# Substitutions in a minibinder against a phage gp6-like head-tail connector protein

The target was a phage gp6-like head-tail connector protein from Rhodobacterales.

Target sequence: MTPYLVVPPATMPVDLAALKAHLRVDGYTDNAQIEALQAGAVAMLDGWGGALGRCILPQTWAIDVTGPGPHLLPFPDASDVAVTAEGGALSSVQRNGALGVSVEVQDASAGQDITITAQYALPDARRPAAEVLIKLIVGNWYENRESVVVGMSVNELPMAANALISALRWFRV

Starting minibinder: SKKMKLKILDAHKDIPDNIIRAILFMISKMNISEKEKQKLYAKLFEIDMSVTRAFNKIRDEIEAQ

Folding the sequences together gives this model.
Amino acid sequence: MTPYLVVPPATMPVDLAALKAHLRVDGYTDNAQIEALQAGAVAMLDGWGGALGRCILPQTWAIDVTGPGPHLLPFPDASDVAVTAEGGALSSVQRNGALGVSVEVQDASAGQDITITAQYALPDARRPAAEVLIKLIVGNWYENRESVVVGMSVNELPMAANALISALRWFRV
Amino acid sequence: SKKMKLKILDAHKDIPDNIIRAILFMISKMNISEKEKQKLYAKLFEIDMSVTRAFNKIRDEIEAQ
């Protein structure tokens, strides 16, 4: 089942001042370029199809499923889980397993179409690692601005950035 | 104490969880079709749910003491 975005993140993970401090950039001339590099880094890492297999900043996703489950959520770190059907809200039970958060919908019938909506965000303890990762990616791309060359990939990033991706990555079913 | 029993239980849950995640990684690297991987993932999910439910039952029993 492919999840769909309901509420996107409100901001970028790293503010511009913090990125510029990391890059040792004092003026405003490259502000738009630096912001675009973060947007590219986030697009590569975050959400469905991202390299981390998880969400960085708070954002809301939904899945459409059938029956009472159990249903595995598309990302780790779910909160505010809500289940709805044509007749309104349904009760559910969440369980945190090795493969992620599963949801059982006690009142759903076997053939009933339901929507499961949840908010996802990295735990606060992991947020600094994600911010460092973004800074390293942006820094690498900024220092190699001519690297708009086709073929630049995650595999060509600094060793530290690849280590952070490995540490943060969620492998989903 | 109840609090200590719950800490011990939670610490022991890491062992099966780490094994299950390692198996997930191994399946992801297998040179087989995506259809065959999905069959294995479904079986792994059943195992994960069974282990999780067993630990939750023990947790509930400790909480009820």

All structures, and all verdicts on whether a substitution helped, hurt or left binding unchanged, came from computation rather than measurement.

## p.Asp48Ser

This candidate ranked far below the starting design, which served as the first baseline. In the binder's second helix, Asp48 had rested against target Gly97, Ala98 and Leu99, hydrogen-bonding to the backbone of Ala98 and Leu99. With serine, no reliable binding position emerged. The shorter, uncharged side chain probably could not replace the carboxylate's hold on that loop.

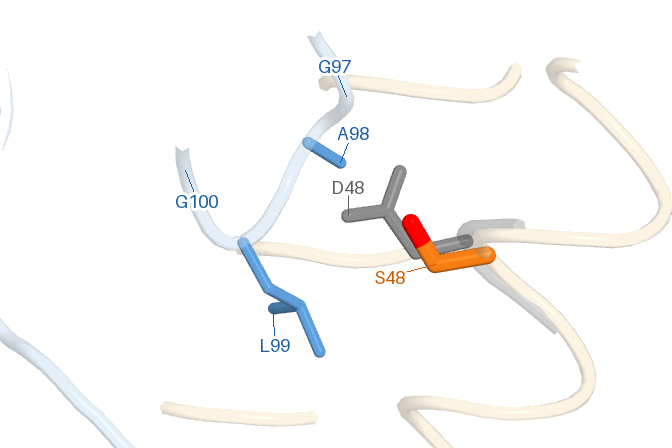
Position 48 in p.Asp48Ser beside target Gly97, Ala98 and Leu99, with the old side chain gray, the new one orange and target residues blue. Dashes in these pictures mark polar contacts in a single prediction; the text counts only contacts that most of the models share.

## p.Leu44Glu, p.Asp48Glu and p.Arg53Tyr

Together, these substitutions were predicted to weaken binding greatly, and the complex became uncertain. Binder Leu44 had touched target Leu99, while binder Arg53 had formed a salt bridge with target Glu104. Placing charge beside a leucine, lengthening the loop-binding aspartate and removing the bridge could each have contributed.

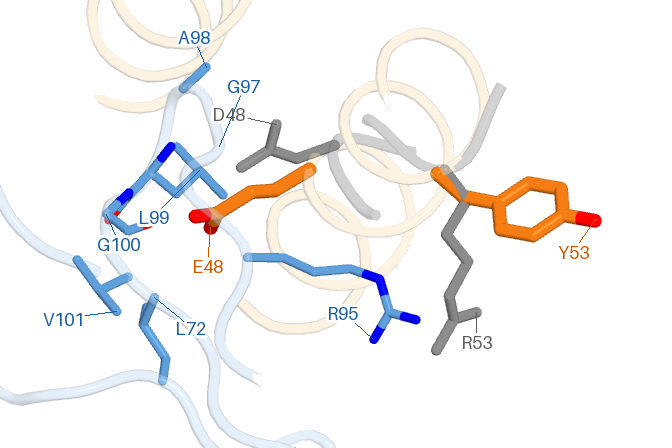
Substitutions p.Asp48Glu and p.Arg53Tyr, overlaid on the earlier pose, near target Arg95, Ala98 and Leu99.

## p.Leu24Ala

The alanine candidate ranked higher and became the baseline. Leu24, in the binder's first helix, had contacted target Leu99, Phe171 and Val173, whereas alanine reached only Phe171. Lost contacts alone did not explain the gain, though leucine may have crowded this hydrophobic patch.

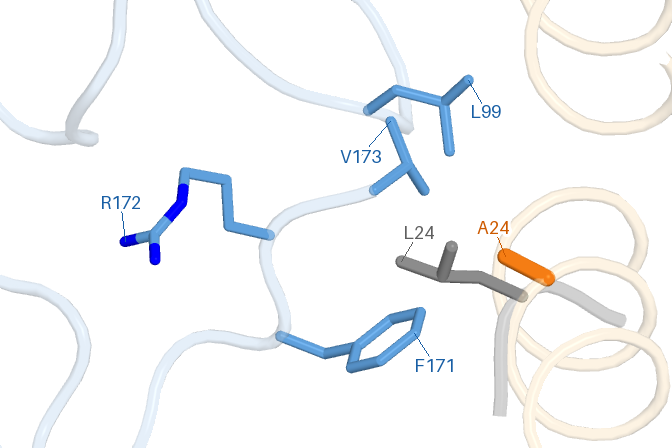
Substitution p.Leu24Ala beside target Leu99, Phe171 and Val173.

## p.Phe45Tyr and p.Asp48Thr

This pair ranked far lower and yielded no dependable complex. Binder Phe45 had nestled among target Pro70, Leu72, Leu99 and Ser102, a largely nonpolar site that might not welcome tyrosine's hydroxyl. However, the loss of Asp48 could have been enough by itself.

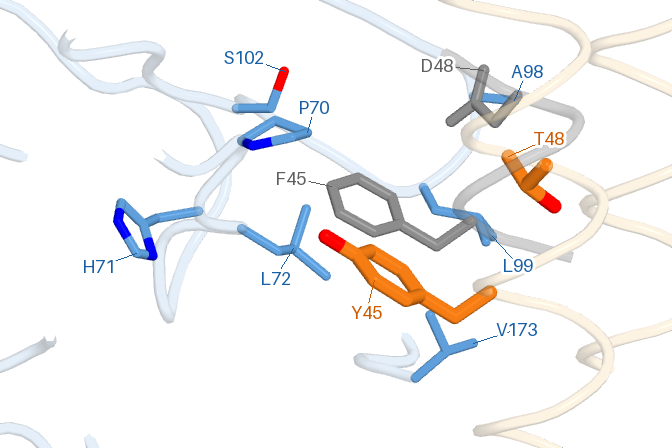
Substitutions p.Phe45Tyr and p.Asp48Thr near target Pro70, Leu72, Ala98 and Leu99.

## p.Phe25Leu and p.Tyr41Lys

Predicted binding weakened sharply. Binder Phe25 had only grazed target Phe171, and leucine made no consistent contact. Lysine still met target Val173, as Tyr41 had, but binder Ala24 and Ser28 both lost Phe171. Either substitution might have loosened this hydrophobic edge of the interface.

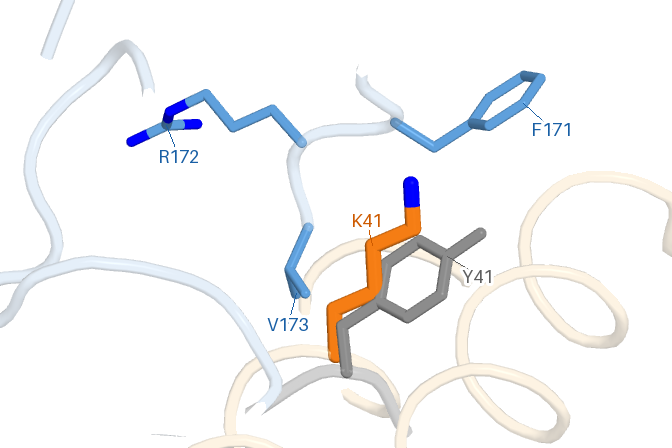
Substitution p.Tyr41Lys near target Phe171 and Val173.

## p.Tyr41Arg and p.Arg53Lys

The candidate fell far below the baseline. Binder Arg41 kept contact with target Val173, but Ala24 again lost target Phe171. Binder Lys53 remained beside the similarly charged target Arg95 without bridging to Glu104. It seemed to keep the repulsion and lose the attraction, although its share of the decline was not isolated.

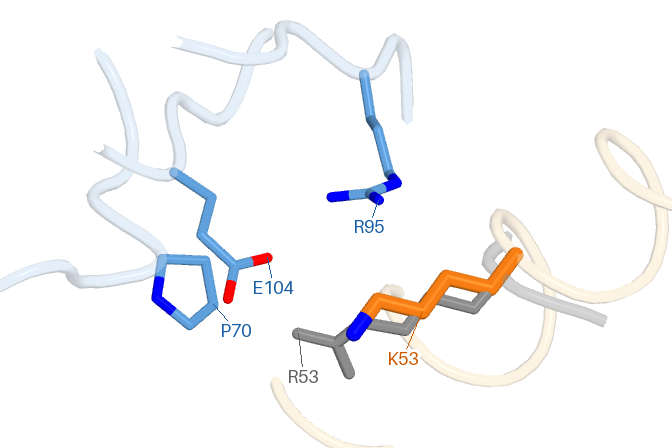
Substitution p.Arg53Lys with target Pro70, Arg95 and Glu104.

## p.Asp17Val, p.Arg21Asp and p.Tyr41Ser

These substitutions ranked much lower, leaving the binder's placement unresolved. Binder Asp17 had leaned on target Ala98, and binder Arg21 had hydrogen-bonded to the Ala98 backbone while touching Trp170. Aspartate lacks arginine's reach and hydrogen-bond donors, but removing the Tyr41 ring from target Val173 was another plausible cause.

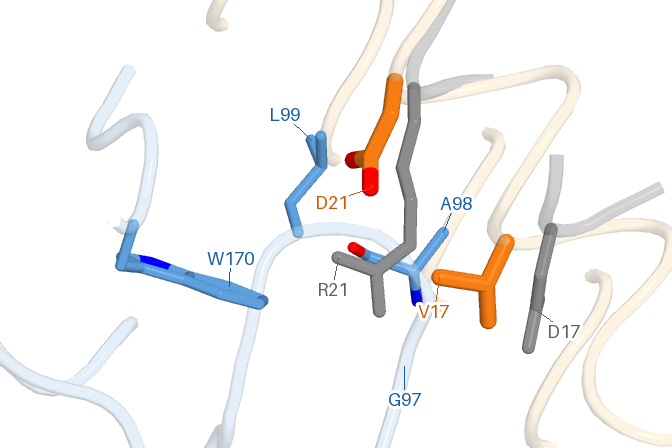
Substitutions p.Arg21Asp and p.Asp17Val, overlaid on the earlier pose, near target Ala98 and Trp170.

## p.Ala24Gly and p.Phe45Ala

A large drop in binding was predicted, and no trustworthy arrangement was found. Glycine removed the binder methyl group that had met target Phe171 and may have destabilized the first helix. Alanine at binder position 45 probably left a gap among target Pro70, Leu72 and Leu99.

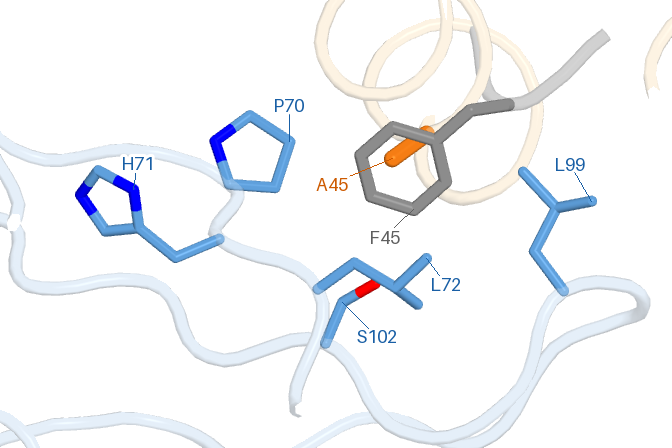
Substitution p.Phe45Ala among target Pro70, Leu72, Leu99 and Ser102.

## p.Phe25Ile, p.Asp48Ser and p.Met49Leu

This combination also ranked far lower. Binder Ser48 touched only target Leu99, without aspartate's backbone hydrogen bonds, and binder Leu49 kept target Pro70 but lost Ser102. Binder Ile25 settled against target Phe171, and binder Thr52 gained a hydrogen bond to the target's Asn96 backbone. Those gains apparently could not offset the losses.

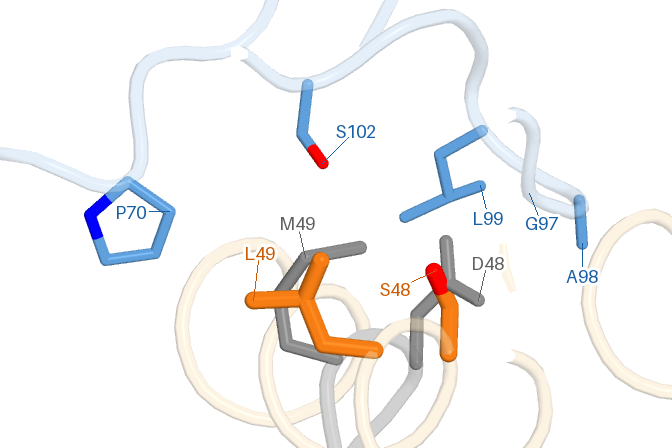
Substitutions p.Asp48Ser and p.Met49Leu near target Pro70, Ala98, Leu99 and Ser102.

## p.Ser28Ala

The ranking was essentially unchanged, so the baseline kept serine. Both residues at this first-helix position lay against target Phe171, suggesting that the hydroxyl added little.

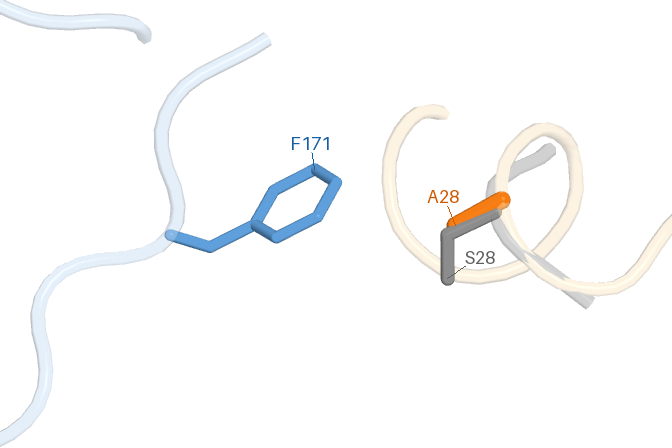
Substitution p.Ser28Ala beside target Phe171.

## p.Tyr41Leu

On its own, this substitution was predicted to weaken binding substantially. Leucine preserved the second helix's contact with target Val173, yet binder Ala24 and Ser28 lost target Phe171. Being hydrophobic was apparently not enough, and tyrosine's broad ring may have helped hold the neighboring surfaces together.

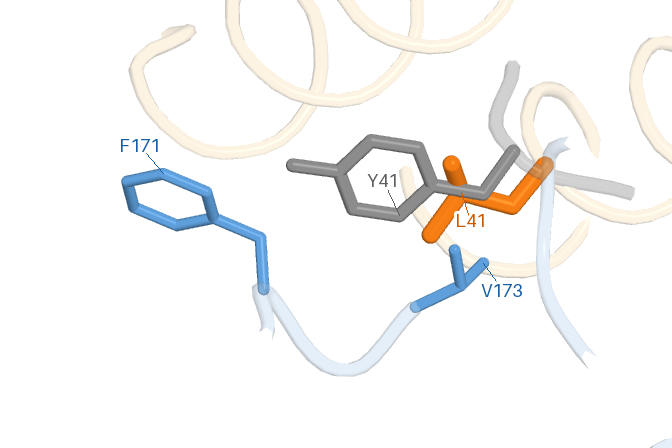
Substitution p.Tyr41Leu near target Phe171 and Val173.

## p.Tyr41Met and p.Leu44Phe

The pair ranked well below the baseline, without a credible docking position. Methionine replaced the binder's rigid ring beside target Val173 with a flexible chain, while phenylalanine added bulk where Leu44 had met target Leu99. Either could have spoiled the fit.

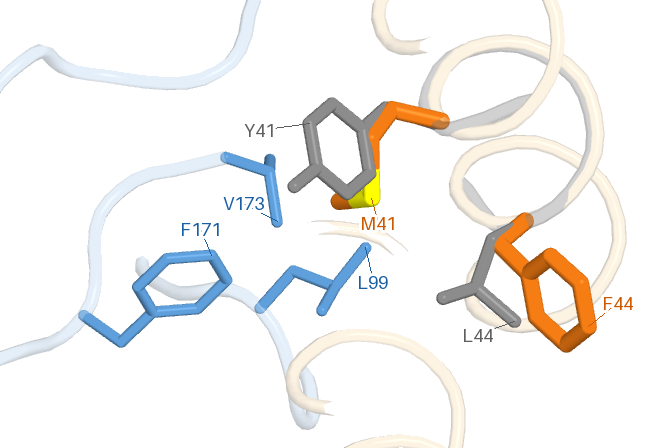
Substitutions p.Tyr41Met and p.Leu44Phe, overlaid on the earlier pose, near target Leu99, Phe171 and Val173.

## p.Ala11Ser and p.Asn56Asp

This candidate ranked far higher, and both substitutions entered the baseline. Binder Asn56 had only brushed target Arg95, whereas aspartate formed a salt bridge with it. Binder position 11 made no lasting contact before or after. Elsewhere, binder Lys13 gained a hydrogen bond to the target's Asn96 backbone and binder Thr52 reached target Gly97, while Ala24 lost target Phe171. The new charge pairing was the likeliest explanation, but neither substitution was tested alone.

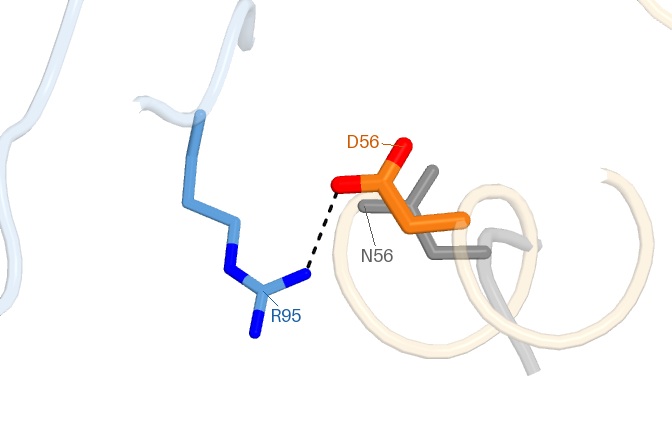
Substitution p.Asn56Asp beside target Arg95.

## p.His12Lys, p.Pro16Ile and p.Ser28Ala

The trio was predicted to strengthen binding and was carried forward. Binder positions 12 and 16 had no stable target contact in either form, while Ala28 sat more fully against target Phe171 than serine had in this baseline. Replacing proline may have steadied the first helix. Since p.Ser28Ala had earlier been neutral alone, the source of the gain remained unclear.

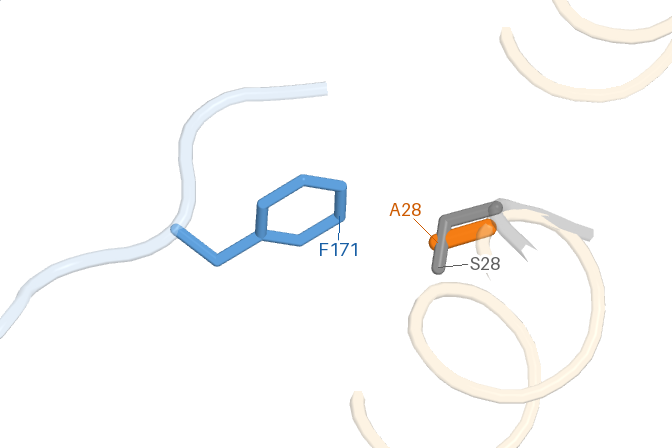
Substitution p.Ser28Ala next to target Phe171.

## p.Arg53Glu

Reversing this charge ranked far lower. Binder Glu53 still touched target Arg95 and removed the like-charge pairing, but the salt bridge to target Glu104 vanished. Binder Lys13 also lost its bond to target Asn96, and binder Met49 lost target Arg95. The bridge appeared to be worth more than relief from the nearby positive charge.

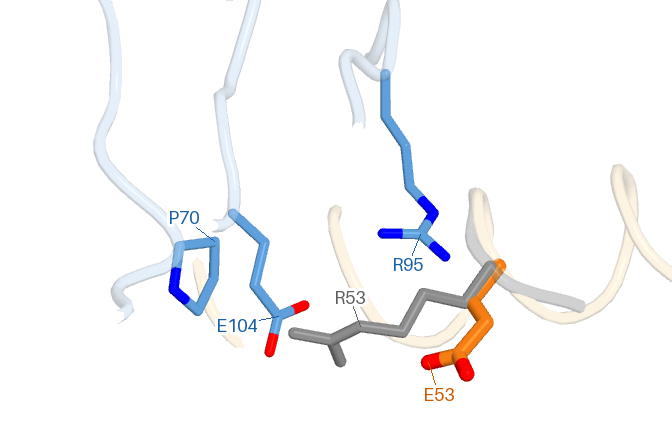
Substitution p.Arg53Glu with target Pro70, Arg95 and Glu104.

## p.Arg21Tyr, p.Phe45Ser and p.Arg53His

Modelled binding was much weaker. Binder Tyr21 met target Phe171 instead of Ala98 and Trp170, and Ser45 merely skimmed target Leu99 where phenylalanine had filled the site. Binder His53 hydrogen-bonded to target Arg95 but lacked the Glu104 bridge. Binder Ala24 regained Phe171, while Met49 lost Arg95. With several anchors disturbed at once, no single cause stood out.

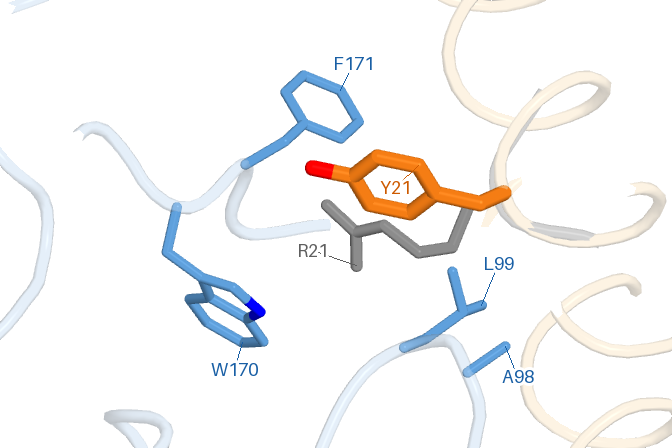
Substitution p.Arg21Tyr near target Ala98, Leu99, Trp170 and Phe171.

## p.Arg21Lys, p.Phe45Ala and p.Thr52Trp

The candidate ranked far lower, and its position on the target was uncertain. In the binder, lysine offered fewer hydrogen-bonding options toward target Ala98, alanine removed the ring beside target Leu72, and tryptophan might have crowded target Arg95, which Thr52 had touched. Their separate effects were unknown.

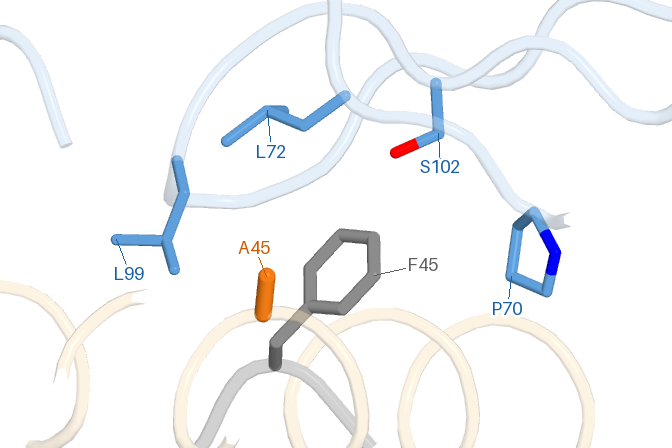
Substitution p.Phe45Ala beside target Pro70, Leu72, Leu99 and Ser102.

## The resulting design and what the target favored

The best design carried p.Ala11Ser, p.His12Lys, p.Pro16Ile, p.Leu24Ala, p.Ser28Ala and p.Asn56Asp. It ranked far above the start, with a confidently predicted interface.

Its sequence: SKKMKLKILDSKKDIIDNIIRAIAFMIAKMNISEKEKQKLYAKLFEIDMSVTRAFDKIRDEIEAQ

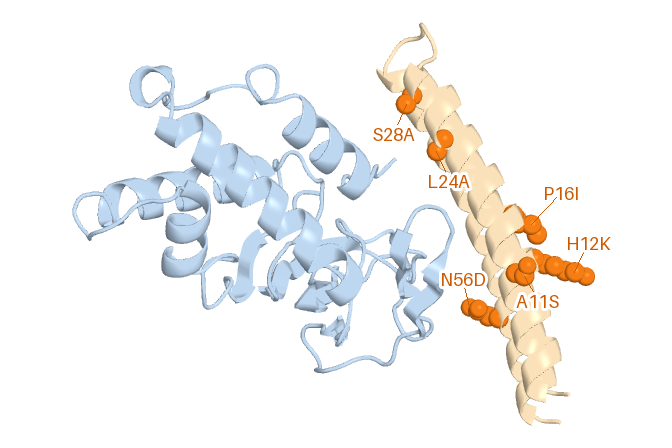
The whole final complex, with the target pale blue, the binder pale orange and side chains that differ from the start as orange spheres.

The predictions favored a binder that gripped the target's Gly97–Leu99 loop. Binder Asp48 bonded to its backbone, while Arg21 bonded to Ala98 and Asp17, Ile20 and Leu44 lay alongside. Around this center, the favored designs kept aromatic rings at binder Phe45, against target Pro70, Leu72 and Leu99, and at Tyr41, against target Val173. Near target Phe171, they kept Phe25, preferred alanine to leucine at position 24 and accepted serine or alanine at 28.

On the target's strands, the predictions favored complementary charges: binder Arg53 for Glu104 and, probably, Asp56 for Arg95. The clearest changes to avoid, each costly alone, were swapping Asp48 for serine, Tyr41 for leucine and Arg53 for glutamate. Replacing Phe45 or Arg21 also looked risky, although those positions were only changed alongside others.